Fitting a nanobody to a NIPSNAP domain-containing protein

The chemical problem at this site is that charged and nonpolar groups lie side by side. The target, a NIPSNAP domain-containing protein from Actinomycetes, presents helices that mix acids with aromatic rings, next to strands bearing arginines and exposed backbone. A binder has to cover the greasy parts without stranding the polar ones. All structures and binding effects here are computed estimates that only experiment could confirm.

The target sequence is: MFYEIRRYRTWPGMRDEWVEYMEGTVIPYMTGHGMAVVASLIDAEDPDGYLTMRRFASEAQHERVYAAVYETDRWKNEIYPMVEKLLDLDAVTVTRAAPTPHSPQP

The starting nanobody is: QVQLVETGGGLVQPGGSLRLSCTASGFSLRYEPMTWYRQAPGKQRELVAVIRPYGDRTNYTDSVRGRFTISRDNTKNMVYLQMNSLKPEDTAVYYCNVANTNSWGQGTQVTVSS

This is the structural model for those sequences.
Amino acid sequence: MFYEIRRYRTWPGMRDEWVEYMEGTVIPYMTGHGMAVVASLIDAEDPDGYLTMRRFASEAQHERVYAAVYETDRWKNEIYPMVEKLLDLDAVTVTRAAPTPHSPQP
Amino acid sequence: QVQLVETGGGLVQPGGSLRLSCTASGFSLRYEPMTWYRQAPGKQRELVAVIRPYGDRTNYTDSVRGRFTISRDNTKNMVYLQMNSLKPEDTAVYYCNVANTNSWGQGTQVTVSS
């Protein structure tokens, strides 16, 4: 089991709209395709900063879920264009992490 | 395990060309932005180029704009850096990276000297 911690930056002034879209559309879409999205967070110091976390059971499950989420017409033609409008996709950071033995499960 | 392997470096004269390749294993690169960085001896690692998942947008640091071209082949899980009109200042170890992670490969050395 491992997590992906994803840090995004929105374009200036877009964070409220991004959070609304992420929580109203993107997260339900992702979870409906089997992705465990376990956090939706704003950066307390960077007004354009946003963080999310994903949990995966294995690399094989990660590959299957990513194909199911990202290889659809809805993602390519509806969701990705909106994400690009709201986020600076050149500023995405991804950290992989393993839980400690006593980690609280988010 | 995520592994990144850079190839295609070498020794070239000023004005020459090289094409760098980056291969990833252990995950799909096709859904993430890809970047090339470089690090000269005694200097910090610096951004060179970035390409978005669908190849629809690229950006370059000013010192390479017009000379370098980033591209990707999502079916092969690869990213490339075509380097033209090379200058001694381009001498560095070149690294690829996915989604600006702290996971780095060994890099590939590019040396531009007469």

Numbering runs sequentially along each chain, without an antibody scheme. Every edit is in the nanobody, and each variant is compared with the parent sequence, the best design up to that point.

We begin with Thr101Asp in CDR3, where the threonine rests against target Val94. The predicted verdict is a loss, and the edit is dropped. No reliable binding pose emerges, plausibly because a carboxylate is costly to bury beside a nonpolar side chain.

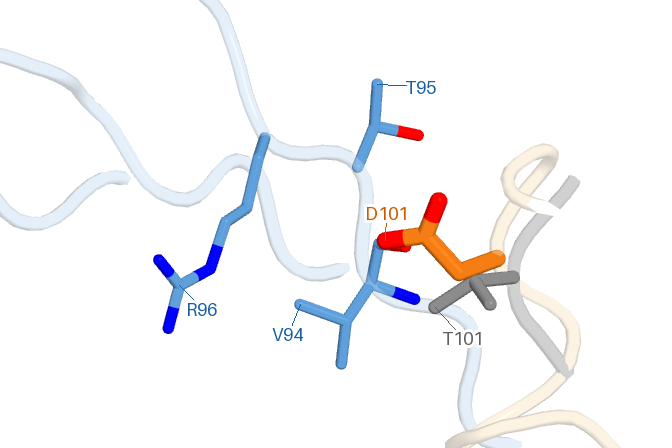
Thr101Asp beside target Val94, Thr95 and Arg96, with the old side chain gray, the new one orange and target residues blue. Only one of the repeated predictions is pictured each time, with dashes for its possible hydrogen bonds; the text counts only contacts that most of the models share.

Arg52Tyr and Asn59Arg both lie in CDR2. Arg52 forms salt bridges with target Glu84 and Asp90 and leans on Leu89, while Asn59 only grazes that aspartate. This variant is predicted to bind better and becomes the parent sequence. Tyr52 hydrogen-bonds to target Asp90, and Arg59 takes over the salt bridge to it. Binder Tyr54 also settles against target Trp75 and Lys76, and binder Asp56 no longer crowds target Glu84. The benefit may come from this whole rearrangement.

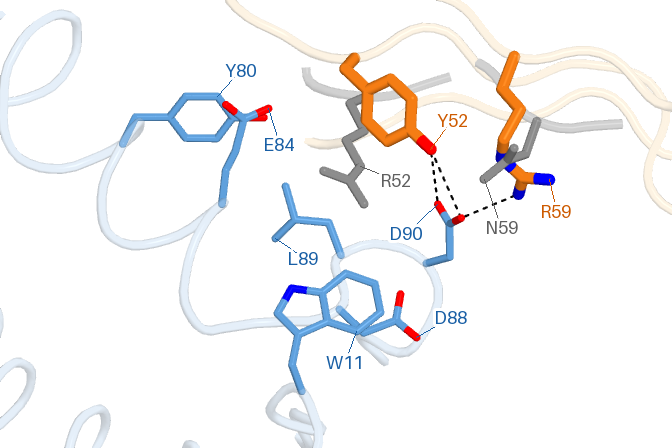
Arg52Tyr and Asn59Arg with target Glu84, Leu89 and Asp90.

Next come Phe27Leu and Met34Val in CDR1. Phe27 hardly reaches target Glu63, and Met34 has no lasting contact. Modelled recognition of the target is much better, and both edits are kept. Leu27 nestles against target Tyr66 and Val94, and binder Tyr52 gains target Leu89, although binder Arg30 loses its salt bridge to target Glu71. Leucine probably fits where the ring could not, but Val34, still out of contact, could help indirectly.

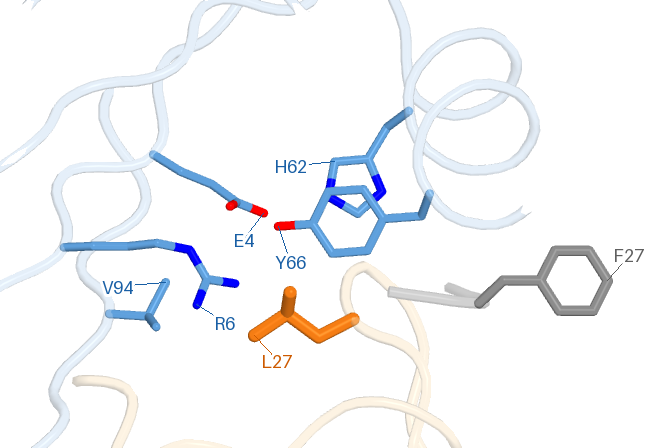
Phe27Leu near target Tyr66 and Val94, with the old binder superposed on the new pose.

Gly26Gln alters a CDR1 residue whose backbone hydrogen-bonds to target Arg96, and Arg59Val replaces the salt-bridge partner of target Asp90. Following these edits, the target is expected to be bound far less well than by the parent sequence. Gln26 keeps the backbone bond and adds packing, but Val59 makes no stable contact. The missing charge pair is a likely cost, and giving up glycine may be another.

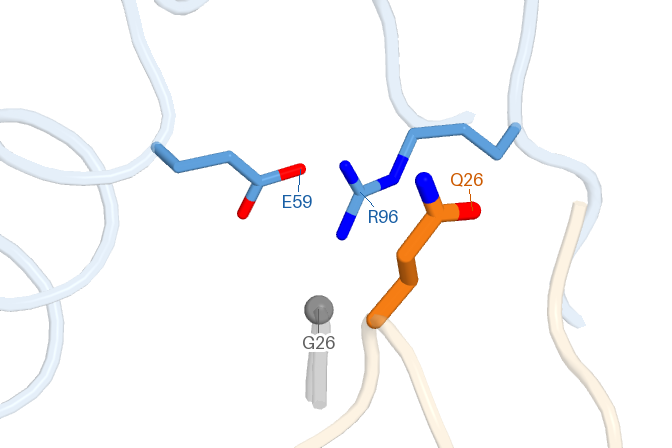
Gly26Gln with target Glu59 and Arg96.

Tyr31Phe and Tyr52Phe each remove a hydroxyl. Tyr31, in CDR1, lies against target Tyr66, Tyr70 and Glu71 and hydrogen-bonds to the glutamate; Tyr52 covers target Leu89 and bonds to Asp90. Set against the parent sequence, the variant has markedly inferior computed binding. Both rings still pack, but both hydrogen bonds vanish, and new salt bridges from binder Arg30 do not compensate. At least one hydroxyl seems to matter, presumably by satisfying a target acid.

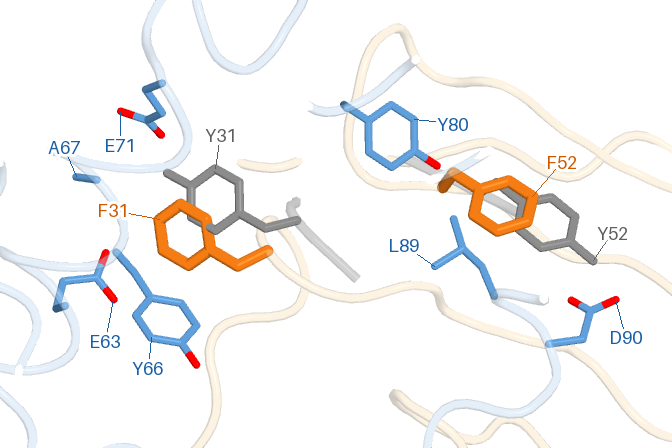
Tyr31Phe and Tyr52Phe with target Tyr66, Glu71, Leu89 and Asp90.

Gly26Asn comes with Pro53Trp and Tyr54Ser in CDR2. Gly26 holds target Arg96, Pro53 touches target Tyr80, and Tyr54 contacts target Trp75, Lys76 and Tyr80 while bonding to the Tyr70 backbone. The predicted verdict is a heavy loss. Asn26 retains the backbone bond, Ser54 falls out of contact, and Trp53 spreads over the patch that Tyr54 occupied. A ring supplied from the neighboring position may be a poor substitute.

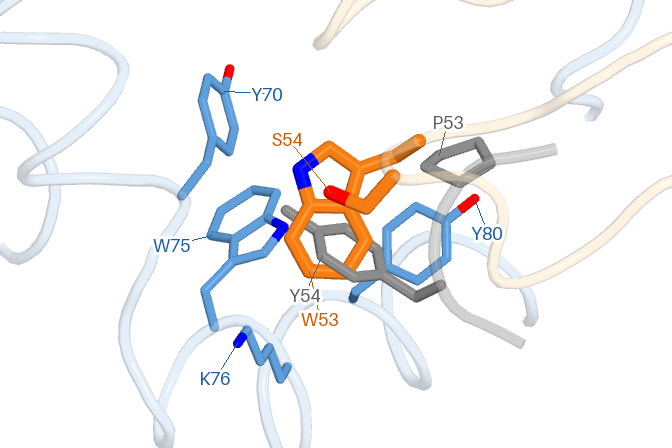
Pro53Trp and Tyr54Ser with target Tyr70, Trp75, Lys76 and Tyr80.

Tyr31Arg and Tyr54Ser replace the tyrosines lying against target Tyr66 and Trp75, respectively. This variant is predicted to bind much worse. It has no dependable pose, so contacts cannot be read, but removing both rings probably leaves too little to seat the nanobody on the helices.

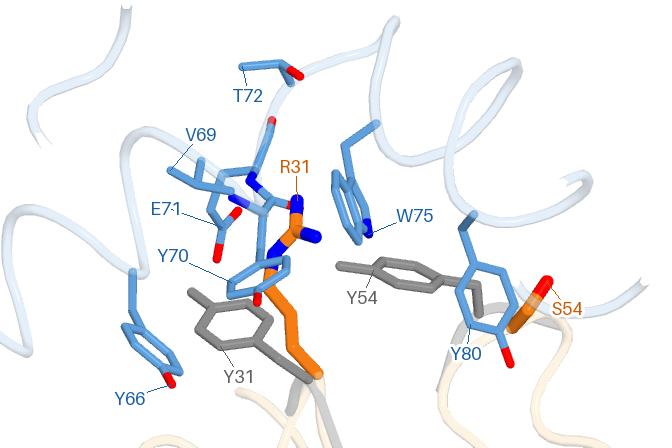
Tyr31Arg and Tyr54Ser overlaid on the parent pose, near target Tyr66, Tyr70, Trp75 and Tyr80.

Gly26Leu, Leu27Tyr and Tyr54Trp enlarge the residues that meet, in turn, target Arg96, the Tyr66 and Val94 pair, and the Trp75 patch. Computed recognition is far poorer. Leu26 loses the backbone bond, and Tyr27 trades leucine's partners for target Arg96. Trp54 still covers its patch but lacks the bond to the target Tyr70 backbone. The added bulk seems to cost specific interactions.

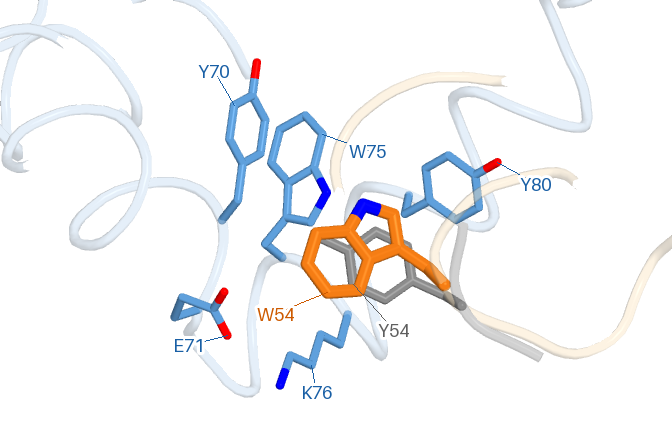
Tyr54Trp with target Tyr70, Trp75, Lys76 and Tyr80.

Leu27Tyr is then paired with Asn100Gln in CDR3. Leu27 contacts target Tyr66 and Val94, while Asn100 bonds to the backbone of target Asp90 and Val92. Following these edits, the target is expected to be bound less well. Tyr27 again shifts to target Arg96, and binder Gly26 loses its bond there. Gln100 keeps the bond to target Asp90 but not to Val92, suggesting that the shorter amide better matches the backbone spacing.

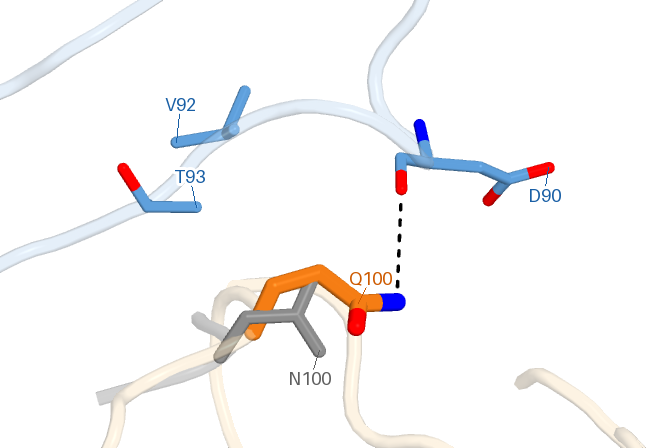
Asn100Gln with target Asp90, Val92 and Thr93.

Gly26Ser, Pro33Phe and Asn100Val change the glycine at target Arg96, a CDR1 proline just brushing target Leu89, and the asparagine that grips the target backbone. Beside the parent sequence, predicted binding is greatly inferior. No convincing pose is found. Valine cannot make asparagine's side-chain hydrogen bonds, and the other edits could reshape CDR1, but their effects cannot be separated.

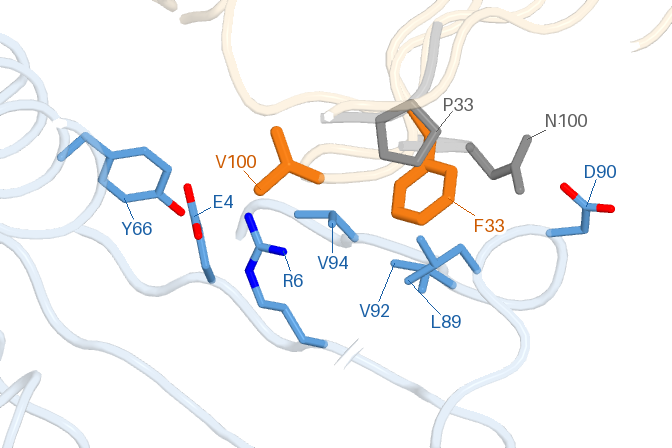
Pro33Phe and Asn100Val overlaid on the parent pose, near target Leu89, Asp90 and Val92.

Leu27Asp, Pro53Leu and Asn100Asp alter the contacts with target Tyr66 and Val94, with Tyr80, and with the Asp90 and Val92 backbone, respectively. The computed verdict is a large loss. Leu53 still touches target Tyr80. Asp27 bonds to target His62 but sits near the like charge of Glu59, and Asp100 disengages. Acids look ill suited here, since one replaces nonpolar packing and the other cannot donate hydrogen bonds to backbone carbonyls.

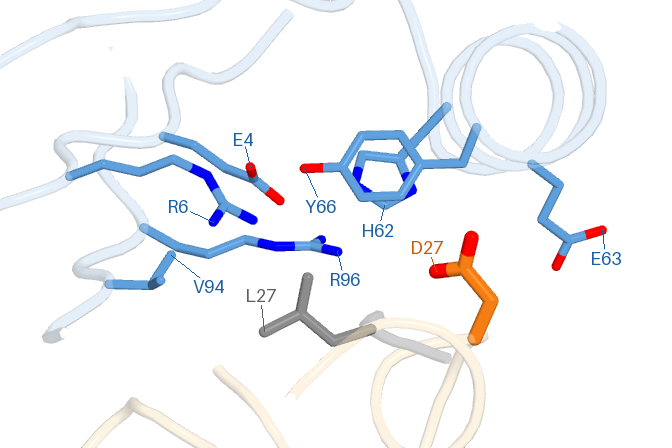
Leu27Asp with target His62, Glu63, Tyr66 and Val94.

Arg57Lys in CDR2 accompanies Thr101Val and Asn102His in CDR3. Arg57 pairs with target Glu84, Thr101 now only skims target Val94, and Asn102 rests on target Thr95. This variant is predicted to bind better, and all three edits carry forward. Val101 packs against target Val94 and binder Pro33 against target Leu89, while Lys57 and His102 make only glancing contacts. Swapping a hydroxyl for a methyl beside a valine is a plausible source of the gain, though it is not tested alone.

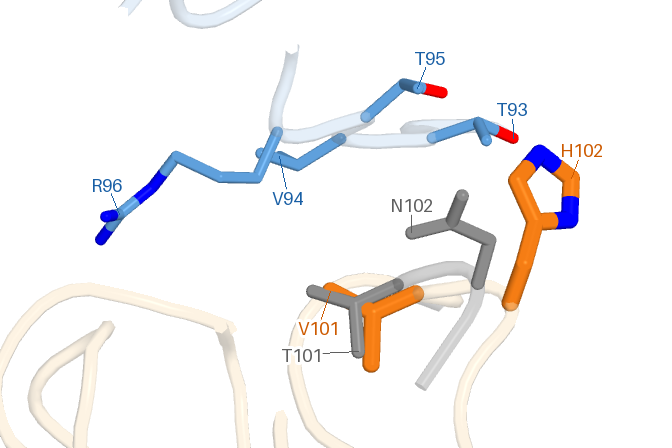
Thr101Val and Asn102His along target Thr93, Val94, Thr95 and Arg96.

Glu32Asp shortens the CDR1 acid that forms a salt bridge with target Arg6. Modelled recognition is better, and this becomes the parent sequence. The bridge persists, while binder Tyr54 loses a hydrogen bond to target Trp75. The contacts do not explain the gain; perhaps the shorter side chain gives up less freedom on binding.

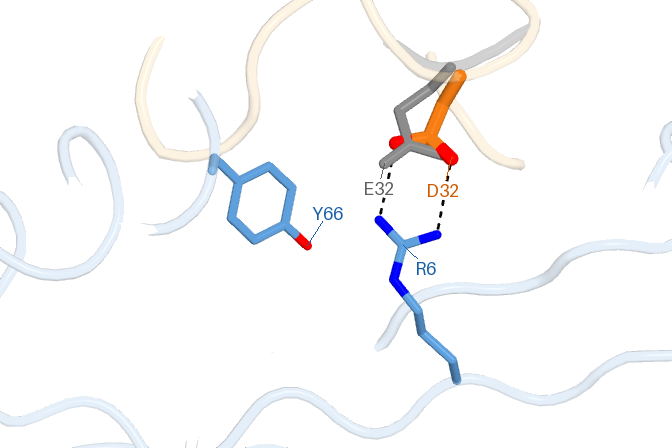
Glu32Asp with target Arg6 and Tyr66.

Pro53Trp, Ala99Ile and Val101Ile all add bulk. Pro53 lies on target Tyr80 and bonds to it through its own backbone. In CDR3, Ala99 and Val101 flank target Val94, with the alanine making a backbone-to-backbone hydrogen bond. Following these edits, the target is expected to be bound much less well. Trp53 and Ile99 touch more residues, yet both backbone bonds disappear, and binder Ile101 and Leu27 draw away from target Val94. The larger side chains probably hold the main chains apart.

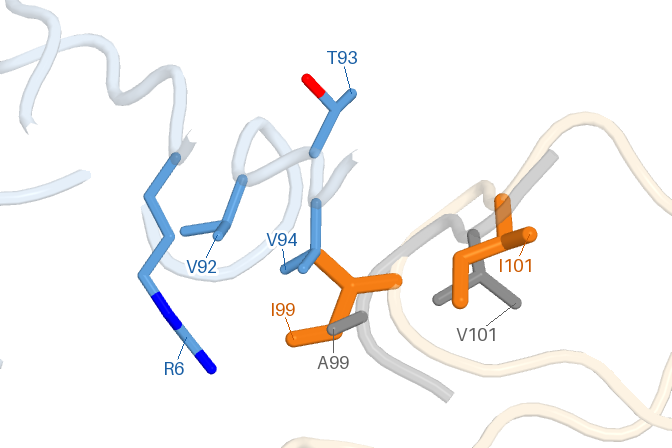
Ala99Ile and Val101Ile with target Val92, Thr93 and Val94.

Arg30Tyr, Tyr31Ser and Tyr54Val replace a CDR1 arginine at the fringe of target Glu71 and both tyrosines on the helices. Against the parent sequence, computed binding is inferior. Tyr30 remains peripheral. Ser31 and Val54 keep some packing but neither hydrogen bond, and binder Leu27 loses its partners. The smaller residues seem to fill these sites only partly.

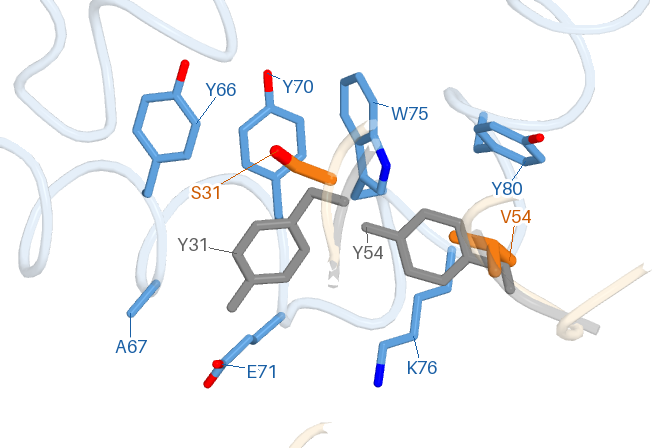
Tyr31Ser and Tyr54Val with target Tyr66, Tyr70, Glu71, Lys76 and Tyr80.

Gly26Ala and Pro33Ser change the CDR1 residues touching target Arg96 and Leu89. The predicted verdict is a large loss. Ala26 keeps the backbone bond, Ser33 scarcely reaches the leucine, and binder Leu27 leaves target Tyr66 and Val94. Glycine and proline have unusual backbone preferences, so either may help set the loop shape that positions Leu27.

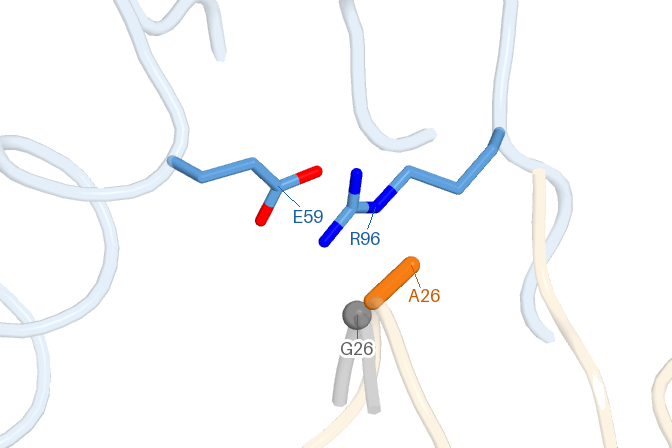
Gly26Ala with target Glu59 and Arg96.

Tyr54Arg, Arg59Lys and Val101Thr alter the contacts with the target's Trp75 patch, Asp90 and Val94, respectively. This variant is predicted to bind far worse. Lys59 preserves the salt bridge and Thr101 bonds to the target Val94 backbone, but Arg54 touches only target Tyr80 and Pro81. Losing the ring's broad contact is a likely cause, and reversing the earlier valine edit may add to it.

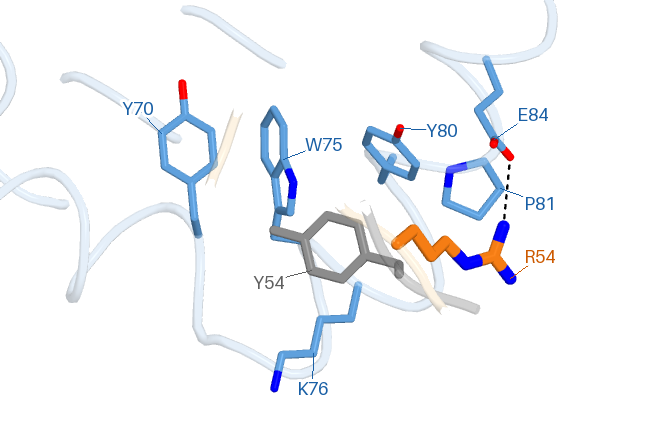
Tyr54Arg with target Trp75, Lys76, Tyr80 and Pro81.

Tyr31Gln and Tyr54Arg put flexible polar chains in place of the rings against target Tyr66 and Trp75. Modelled recognition is much poorer. No trustworthy pose results, which again suggests that the helical face needs aromatic partners.

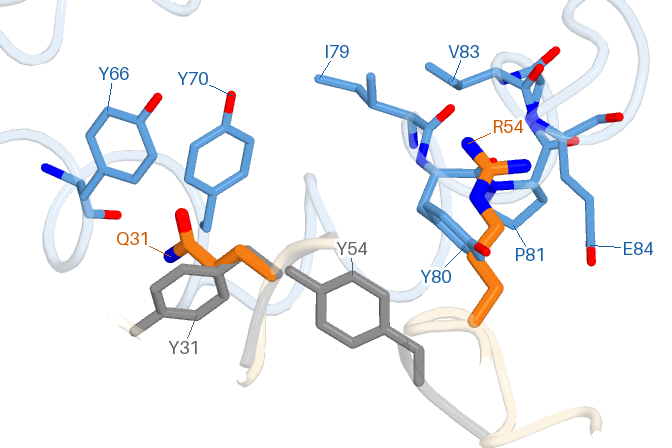
Tyr31Gln and Tyr54Arg overlaid on the parent pose, near target Tyr66, Tyr70 and Tyr80.

The best design overall carries Phe27Leu, Glu32Asp, Met34Val, Arg52Tyr, Arg57Lys, Asn59Arg, Thr101Val and Asn102His. It is predicted to bind far better than the starting nanobody, with a confidently modelled interface.

Its sequence is: QVQLVETGGGLVQPGGSLRLSCTASGLSLRYDPVTWYRQAPGKQRELVAVIYPYGDKTRYTDSVRGRFTISRDNTKNMVYLQMNSLKPEDTAVYYCNVANVHSWGQGTQVTVSS

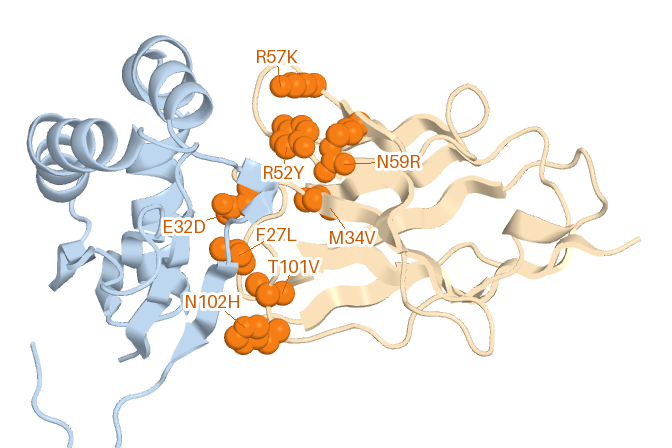
The final complex, with the target pale blue, the binder pale orange and side chains that differ from the start as orange spheres.

The predictions favor a binder with tyrosines at 31, 52 and 54, each combining ring packing with a hydrogen bond, to target Glu71, Asp90 and the Tyr70 backbone, respectively. They favor compact nonpolar residues around target Val94, namely Leu27, Ala99 and Val101, with Asn100 bonding to the nearby target backbone. Charges are best placed opposite a partner: Asp32 at target Arg6, Arg59 at target Asp90, and Lys57, which in the final model pairs with target Glu84. Binder Gly26, Pro33 and Pro53 are worth keeping, probably for loop shape as well as contact.

The models disfavor acids at binder positions 27, 100 and 101, extra bulk against the target strand, and replacement of the three tyrosines. Most of these edits come in groups, so the evidence is firmer for the overall pattern than for any one position.